Tuning a minibinder against a TauD/TfdA-like protein

The target is a TauD/TfdA-like domain-containing protein from Bacillales, and the sequence used here may be just one domain of it. The binding site spans a helix, several strands and nearby loops.

Target sequence: MVGIPLKKLEEIGYIKLNIPGLIEEDLIAISKQIGIPVETRRGAKVIDHLSPTEKKDAHKNSLSGNYGLNSFPLHTDTAYFKIPVRYILLYSINPGSGDRPTYLYDAKKLFNYDKELRFDLANVLFKVINGRYSFLTTIYNCYQSKYYFRLDKGCMEATSSVGTELLTKIDNLICPRDLNEVKWNCGDLLIIDNWRLLHGRGNSKMTDTDRLLLRISIRER

Starting binder: NDRDAEVRQLYEKFQRQLARAIEQGKSEEELEELQREFQRQLAEILMRSDDEDDERGRRRRRR

Predicted starting complex, target first:
């Protein structure tokens, strides 16, 4: 039984371990220790397979570009859910060349920047698009007495010039020195607090079709 | 669509409450409580089931 250092996850918003040889059943069991693993698409399996040639990595609405070699912008996963999942578990089956890292940014840095930004994160309305449905909400919000960030420019549209300016301010405030870089080795397990950390993947300098990450999205219990 | 209208109405109400509280010199803690109440009600609208939306629509059409 793999023990998850939950105190560390709470303190810094992510944990990284190297545990070679885990299979999909192990990953599901681990995810159940911290929440409820869920499908992110109707009819899909709980475990997503992420590769450089997968449509998801090169989808048309990606803010990082459409060539599969451009960096993804920082975001939270499942921002199109009414309530985004709490944790993302990633496991490296094959890191490929290993030169496409994952970047993590603690959104508390935005929240603590100044009072105006804190207010706007919690109060400015964005339209979230989920297929044919949409709804209005804020970037920073509350569910069952716990606060979370939701931010994905791929599915969230500003409803006003204030919202457009807010997104520009966020983009300008994110400083490379505030990013935590995760370089992937085989057997690396990464758990991200998706309610707190923005995350994205960096560019690869070479195409590596053998690269494979497994992902489980985990709903708050 | 009816949910969007409800959210916009809630937001406008919250903006008026906030403006009034600021004008009255309310503390930062009091302003944060208004914001928390806004977010509680927003979450309630967001999580309302489709059955509840259908019932609201029927009542409005009958009226």
């Amino acid at each position: 039984m793999v023990g998850i250092p939950l105190k560390k996850l709470e303190e810094i918003g992510y944990i990284k371990l190297n545990i070679p040889g885990l299979i999909e059943e192990d990953l599901i069991a681990i995810s159940k220790q911290i929440g409820i693993p869920v499908e992110t698409r109707r009819g899909a399996k709980v475990i997503d397979h992420l590769s450089p040639t997968e449509k998801k990595d090169a989808h048309k609405n990606s803010l990082s570009g459409n060539y599969g070699l451009n960096s993804f912008p920082l975001h939270t996963d499942t921002a199109y859910f009414k309530i985004p999942v709490r944790y993302i578990l990633l496991y490296s089956i094959n890191p490929g060349s290993g030169d496409r890292p994952t970047y993590l940014y603690d959104a508390k840095k935005l929240f603590n920047y100044d009072k105006e930004l804190r207010f706007d994160l919690a109060n400015v309305l964005f339209k979230v698009i989920n297929g044919r449905y949409s709804f209005l909400t804020t970037i920073y919000n509350c569910y069952q007495s716990k606060y979370y960030f939701r931010l994905d420019k791929g599915c969230m549209e500003a409803t006003s010039s204030v919202g457009t300016e807010l997104l520009t301010k966020i983009d300008n405030l994110i400083c490379p020195r505030d990013l935590n870089e995760v370089k992937w080795n085989c057997g690396d397990l990464l758990i991200i607090d998706n309610w707190r950390l923005l995350h994205g993947r960096g560019n690869s300098k070479m195409t590596d079709t053998d690269r494979l990450l497994l992902r489980i999205s985990i709903r708050e219990r | 669509n009816d949910r969007d209208a409800e959210v916009r109405q809630l937001y406008e109400k919250f903006q008026r409450q906030l403006a009034r509280a600021i004008e009255q010199g309310k503390s930062e803690e009091e302003l944060e409580e208004l914001q928390r109440e806004f977010q509680r009600q927003l979450a309630e609208i967001l999580m309302r089931s489709d059955d509840e939306d259908d019932e609201r629509g029927r009542r409005r059409r009958r009226r």

The binder has 63 residues, forming two helices and an arginine-rich tail. Its first helix lies along the target's Leu136, Leu125, Asn123 and Phe119, while its second runs from the target's Lys115 past Ala122 to Lys82, Ile83 and Phe135. Nothing here is measured: every structure and every effect on binding comes from a model. Each mutant is built on the best design so far and compared with it.

What does L46Q do in the second helix? Result: predicted binding is weaker. The binder's Leu46 packs against the target's Lys82 and Phe135, and with glutamine the model cannot place the binder reliably. A polar amide probably suits these greasy surfaces poorly.

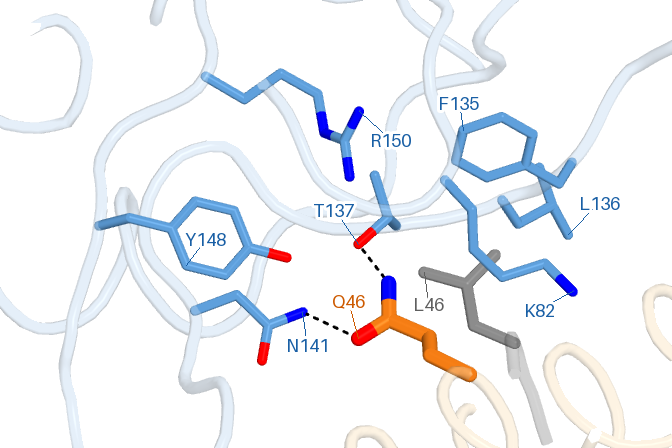
L46Q near the target's Lys82 and Phe135, with the old side chain gray, the new one orange and target residues blue. Only one of the repeated predictions is pictured each time, with dashes for its possible hydrogen bonds; the text counts only contacts that most of the models share.

What about R48V, in the loop after that helix? Result: predicted affinity falls. The binder's Arg48 only grazes the target's Lys82, yet the valine mutant has no dependable pose. So faint a contact does not explain the loss.

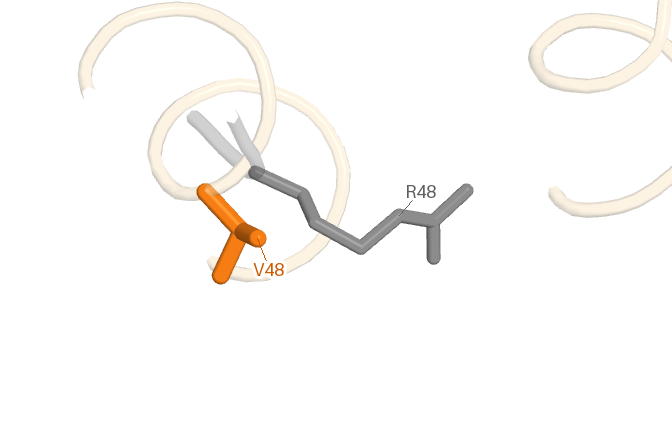
R48V, with no target residue near enough to draw.

How does L46A fare? Result: it is inferior by the score, and its placement is uncertain. Alanine is nonpolar but probably too short to reach the target's Lys82 and Phe135 as leucine does.

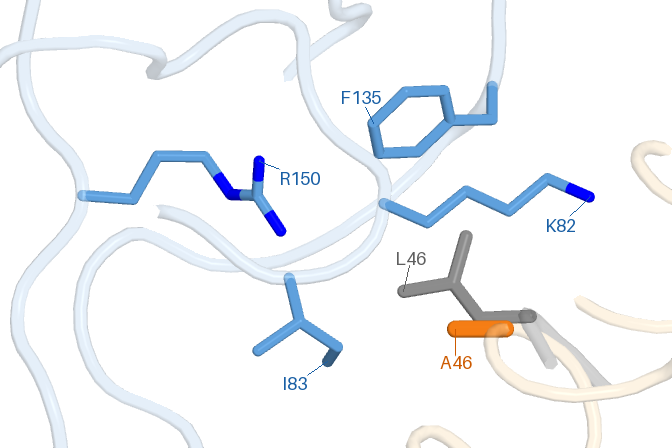
L46A beside the target's Lys82, Ile83 and Phe135.

What happens with V7L + L46I? Result: predicted binding is weaker. The model no longer settles on a pose, leaving in doubt both Val7's packing on the target's Leu125 and Leu136 and the contacts at binder position 46. Either change could be responsible.

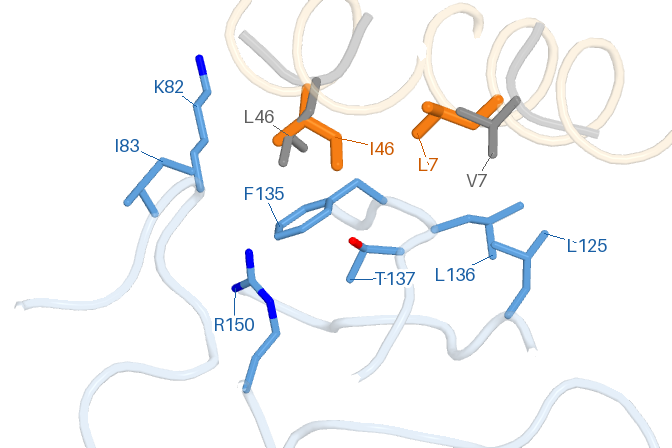
V7L + L46I with the target's Leu125, Leu136, Lys82 and Phe135.

What does R8F do in the first helix? Result: predicted affinity is about the same. The binder's Arg8 rests on the target's Leu136, and phenylalanine reaches Leu125 as well. Meanwhile the binder's Gln39 loses its packing on the target's Asn141, which may offset the gain. Arg8 stays.

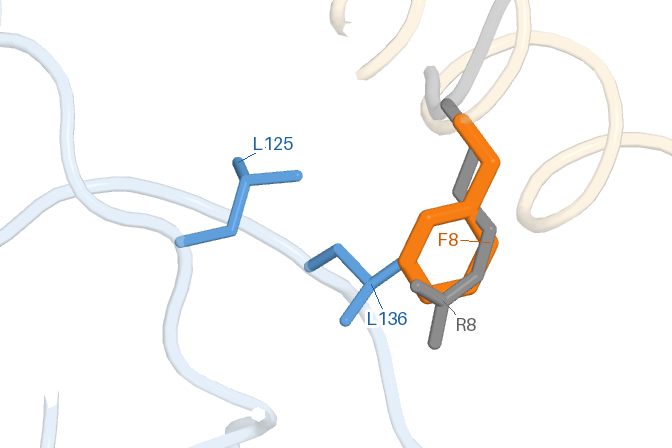
R8F next to the target's Leu125 and Leu136.

And L46F? Result: predicted binding is far weaker, with no trustworthy pose. The ring may be too bulky for the space by the target's Lys82 and Phe135. Taken with glutamine and alanine, this suggests that size and shape matter here along with nonpolar character.

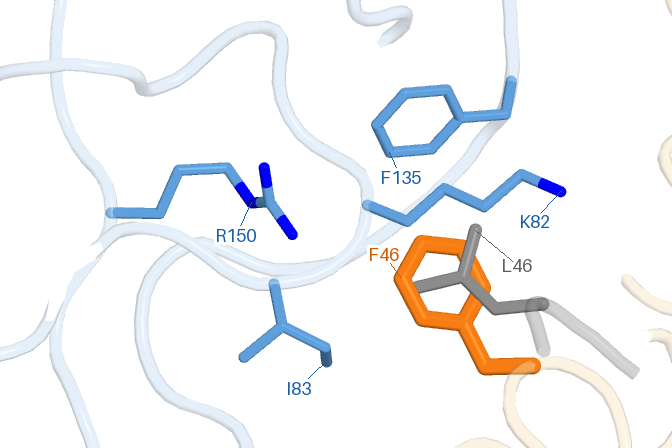
L46F with the target's Lys82, Ile83 and Phe135.

How does L18Y fare in the first helix? Result: predicted affinity rises. Like leucine, tyrosine packs on the target's Phe119. The binder's Phe14 now joins it there and its Phe38 meets the target's Asn123, although Gln39 leaves Asn141. A cluster of aromatic rings plausibly covers Phe119 better. This becomes the best design so far.

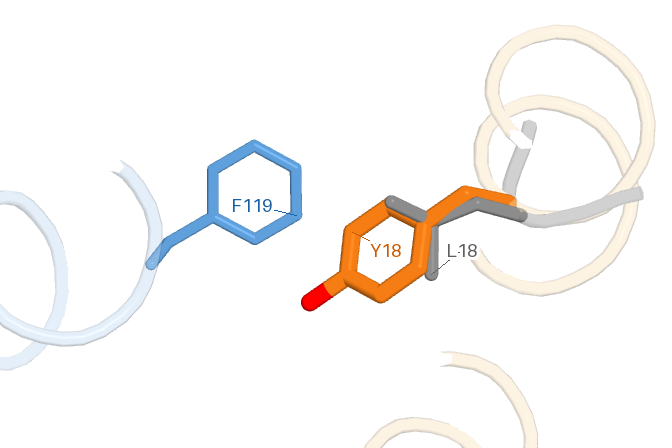
L18Y beside the target's Phe119.

What comes of Y11F? Result: the mutant is inferior by the score. Both rings pack on the target's Leu125, and the binder's Gln39 even regains Asn141. The contacts leave the drop unexplained, though the missing hydroxyl hints that a polar group is useful here.

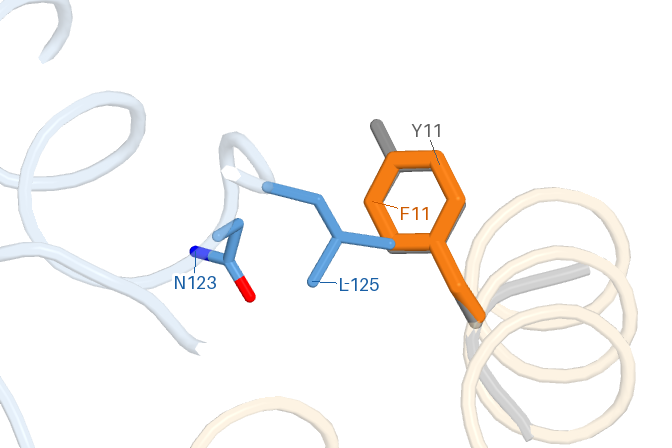
Y11F near the target's Asn123 and Leu125.

What does V7A do? Result: predicted binding is weaker. The binder's Val7 bridges the target's Leu125 and Leu136, whereas alanine reaches only Leu136. The smaller side chain likely leaves part of this hydrophobic patch bare.

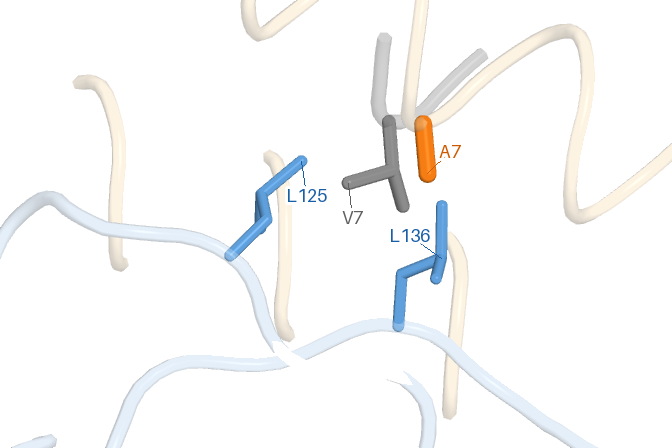
V7A with the target's Leu125 and Leu136.

What about A43Q + R60Y? Result: predicted binding is stronger. The binder's Ala43 just brushes the target's Cys142, while the longer glutamine also lightly touches Ile83, Asn141, Tyr143 and Tyr148. Tail position 60 has no lasting contact before or after. The pose shifts, and the binder's Gln39 packs on Asn141 again. Neither change can be credited alone, and both are carried forward.

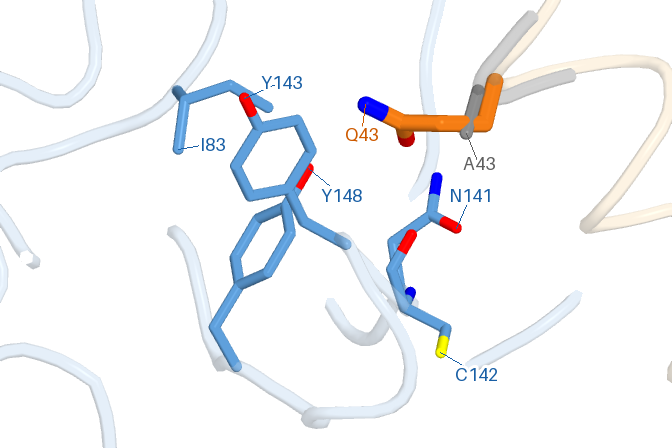
A43Q among the target's Ile83, Asn141, Cys142, Tyr143 and Tyr148.

How does R61N fare in the tail? Result: predicted affinity holds roughly level. The binder's Arg61 has no stable partner, while asparagine, in a shifted pose, hydrogen-bonds to the backbone of the target's Gly131. A bond from a presumably flexible tail may be worth little, and the change is not kept.

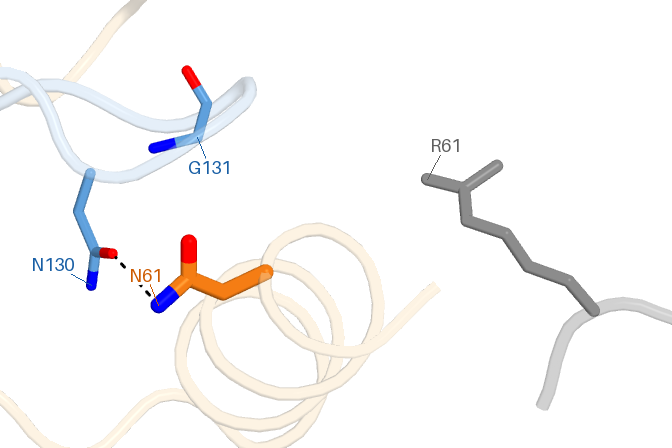
R61N near the target's Asn130 and Gly131, with the old binder laid onto the new pose.

What happens with Q39L in the second helix? Result: the two designs are about even by the score. The binder's Gln39 hydrogen-bonds to the backbone of the target's Ala122 and Tyr140 and packs on Asn141. Leucine gives up those bonds and packs on Ala122 and Asn141. As the pose moves, the binder's Gln35, Gln43 and Asp50 gain contacts, the last a salt bridge to the target's Lys82. The trade seems to balance, and Gln39 stays.

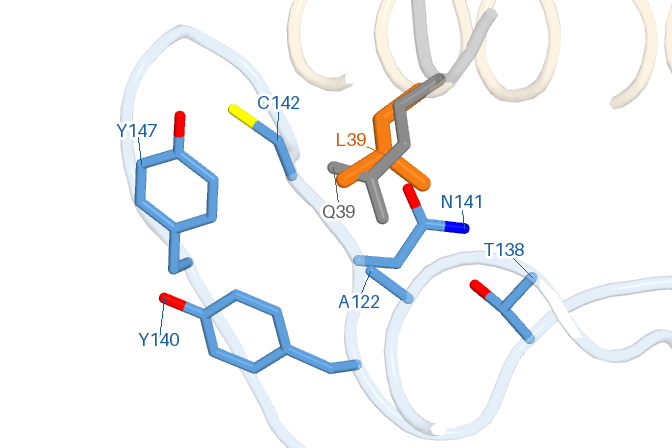
Q39L with the target's Ala122, Tyr140 and Asn141.

What does Y11H do? Result: predicted affinity rises. Histidine keeps tyrosine's packing on the target's Leu125 and adds a hydrogen bond to the backbone of Asn123. The binder shifts, so that its Gln35 packs on the target's Ala122 and bonds to Asn123, and its Gln43 packs on Tyr143. A compact polar ring appears to serve both neighbors, which phenylalanine cannot do. His11 joins the best design so far.

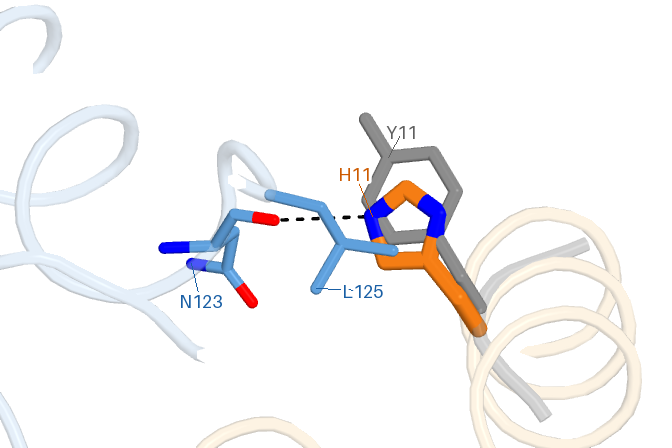
Y11H beside the target's Asn123 and Leu125.

What comes of L42F in the second helix? Result: predicted binding is much weaker. The binder's Leu42 only skims the target's Leu136, Thr137, Thr138 and Asn141. Phenylalanine packs against all but Thr138, yet the pose moves and the binder's Gln35 loses its packing on Ala122 and Asn123. The larger ring may wedge the helix away from those residues.

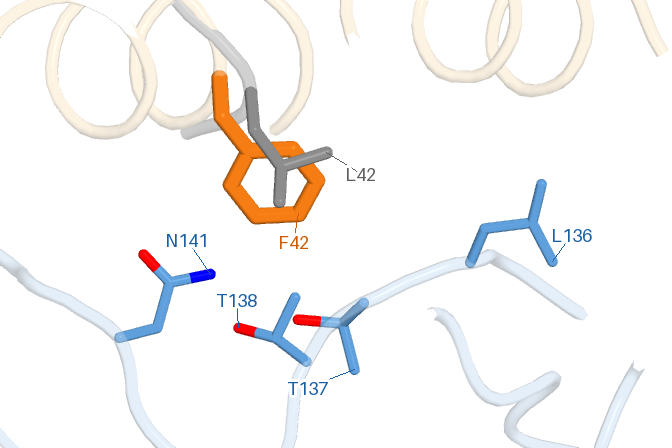
L42F with the target's Leu136, Thr137, Thr138 and Asn141.

How does D4N + L46Q fare? Result: predicted affinity falls. The binder's Asn4 keeps aspartate's packing on the target's Leu136 and adds hydrogen bonds to Ser134. Gln46 bonds to Thr137 and the Leu136 backbone, but gives up leucine's packing on Lys82 and Phe135 and its backbone bond to Lys82. In the altered pose, the binder's Gln39 bonds to the target's Thr138, while Gln35 loses its Ala122 packing and Asn123 bond. The earlier L46Q mutant makes that change the likelier cause, though D4N is never tested alone.

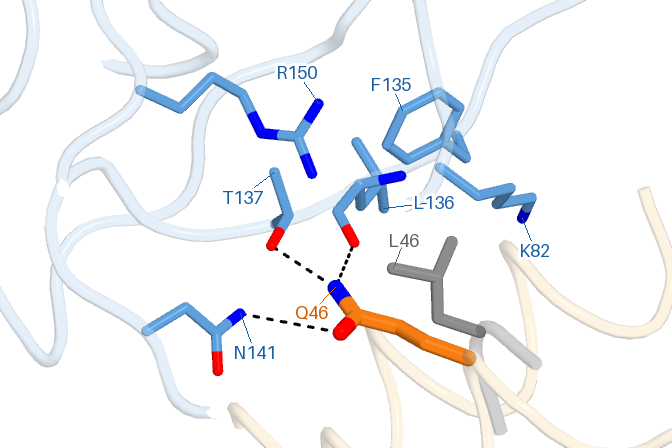
L46Q near the target's Lys82, Phe135, Leu136 and Thr137.

What does R61N do now that His11 is present? Result: predicted binding is essentially unchanged. The pose shifts, but neither arginine nor asparagine holds a steady contact, so the earlier bond to the target's Gly131 looks incidental. Arg61 remains.

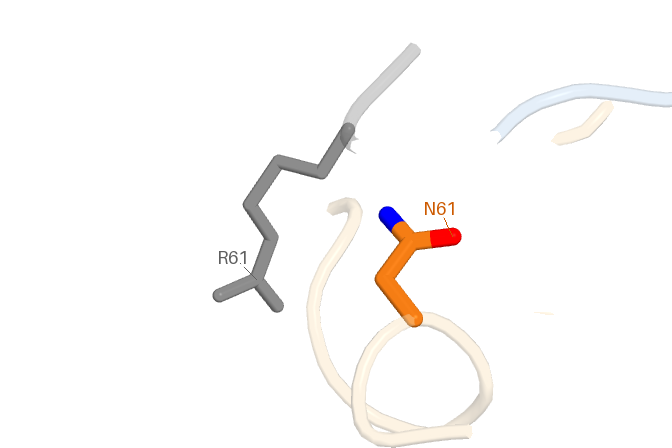
R61N with the old binder laid onto the new pose and no target residue close enough to draw.

And E28D + R36Y, both in the second helix? Result: the pair makes little difference by the score. Aspartate preserves glutamate's salt bridge to the target's Lys115, and tyrosine, like arginine, hardly touches Tyr147. With a shift in pose, the binder's Gln43 gains packing on the target's Cys142, while Gln35 loses packing on Asn123 and Gln39 its bond to Ala122. Neither change is kept.

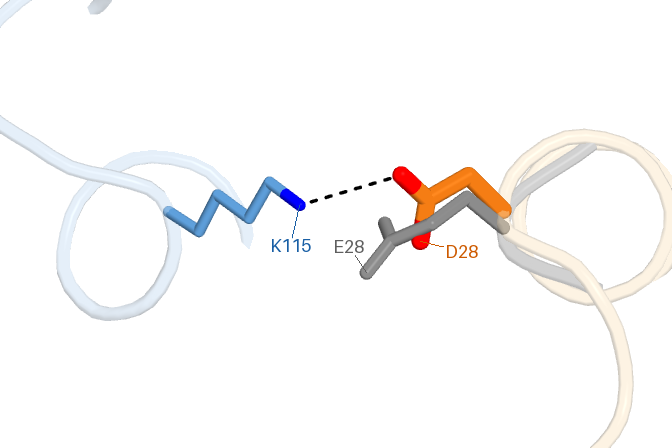
E28D beside the target's Lys115.

The best design overall carries Y11H + L18Y + A43Q + R60Y. It is far superior to the start by the score, and its interface is modelled with confidence. In this complex the binder's Gln43 also hydrogen-bonds to the target's Tyr148, and its Tyr60 packs on Phe81.

Final binder: NDRDAEVRQLHEKFQRQYARAIEQGKSEEELEELQREFQRQLQEILMRSDDEDDERGRRYRRR

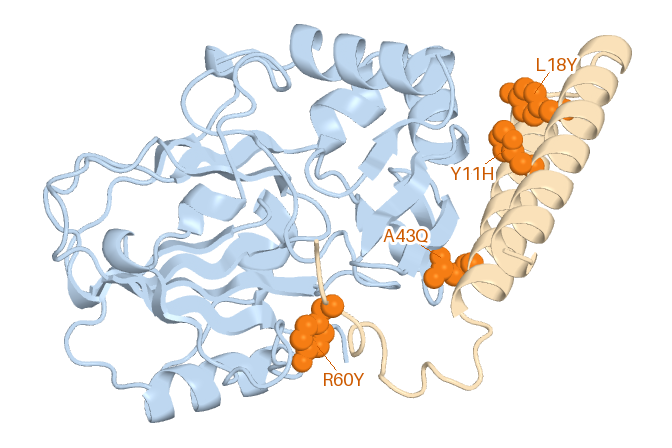
The whole final complex, with the target pale blue, the binder pale orange and the side chains that differ from the start as orange spheres.

So what does this target want? The predictions favor leucine at binder position 46, against the target's Lys82 and Phe135, and valine at 7, across Leu125 and Leu136. They favor aromatic rings at 14 and 18 around the target's Phe119, and histidine at 11, where one ring can pack on Leu125 and bond to the Asn123 backbone. On the second helix, they keep Gln35 against the target's Ala122 and Asn123 and an acid at 28 facing Lys115. Gln43 and Tyr60 are favored as a pair, while positions 8, 39 and 61 tolerate the alternatives tried.

The predictions argue against glutamine, alanine or phenylalanine at binder position 46, phenylalanine at 42 or 11, alanine at 7 and valine at 48. They also suggest that a new contact is worth having only when the rest of the interface stays seated.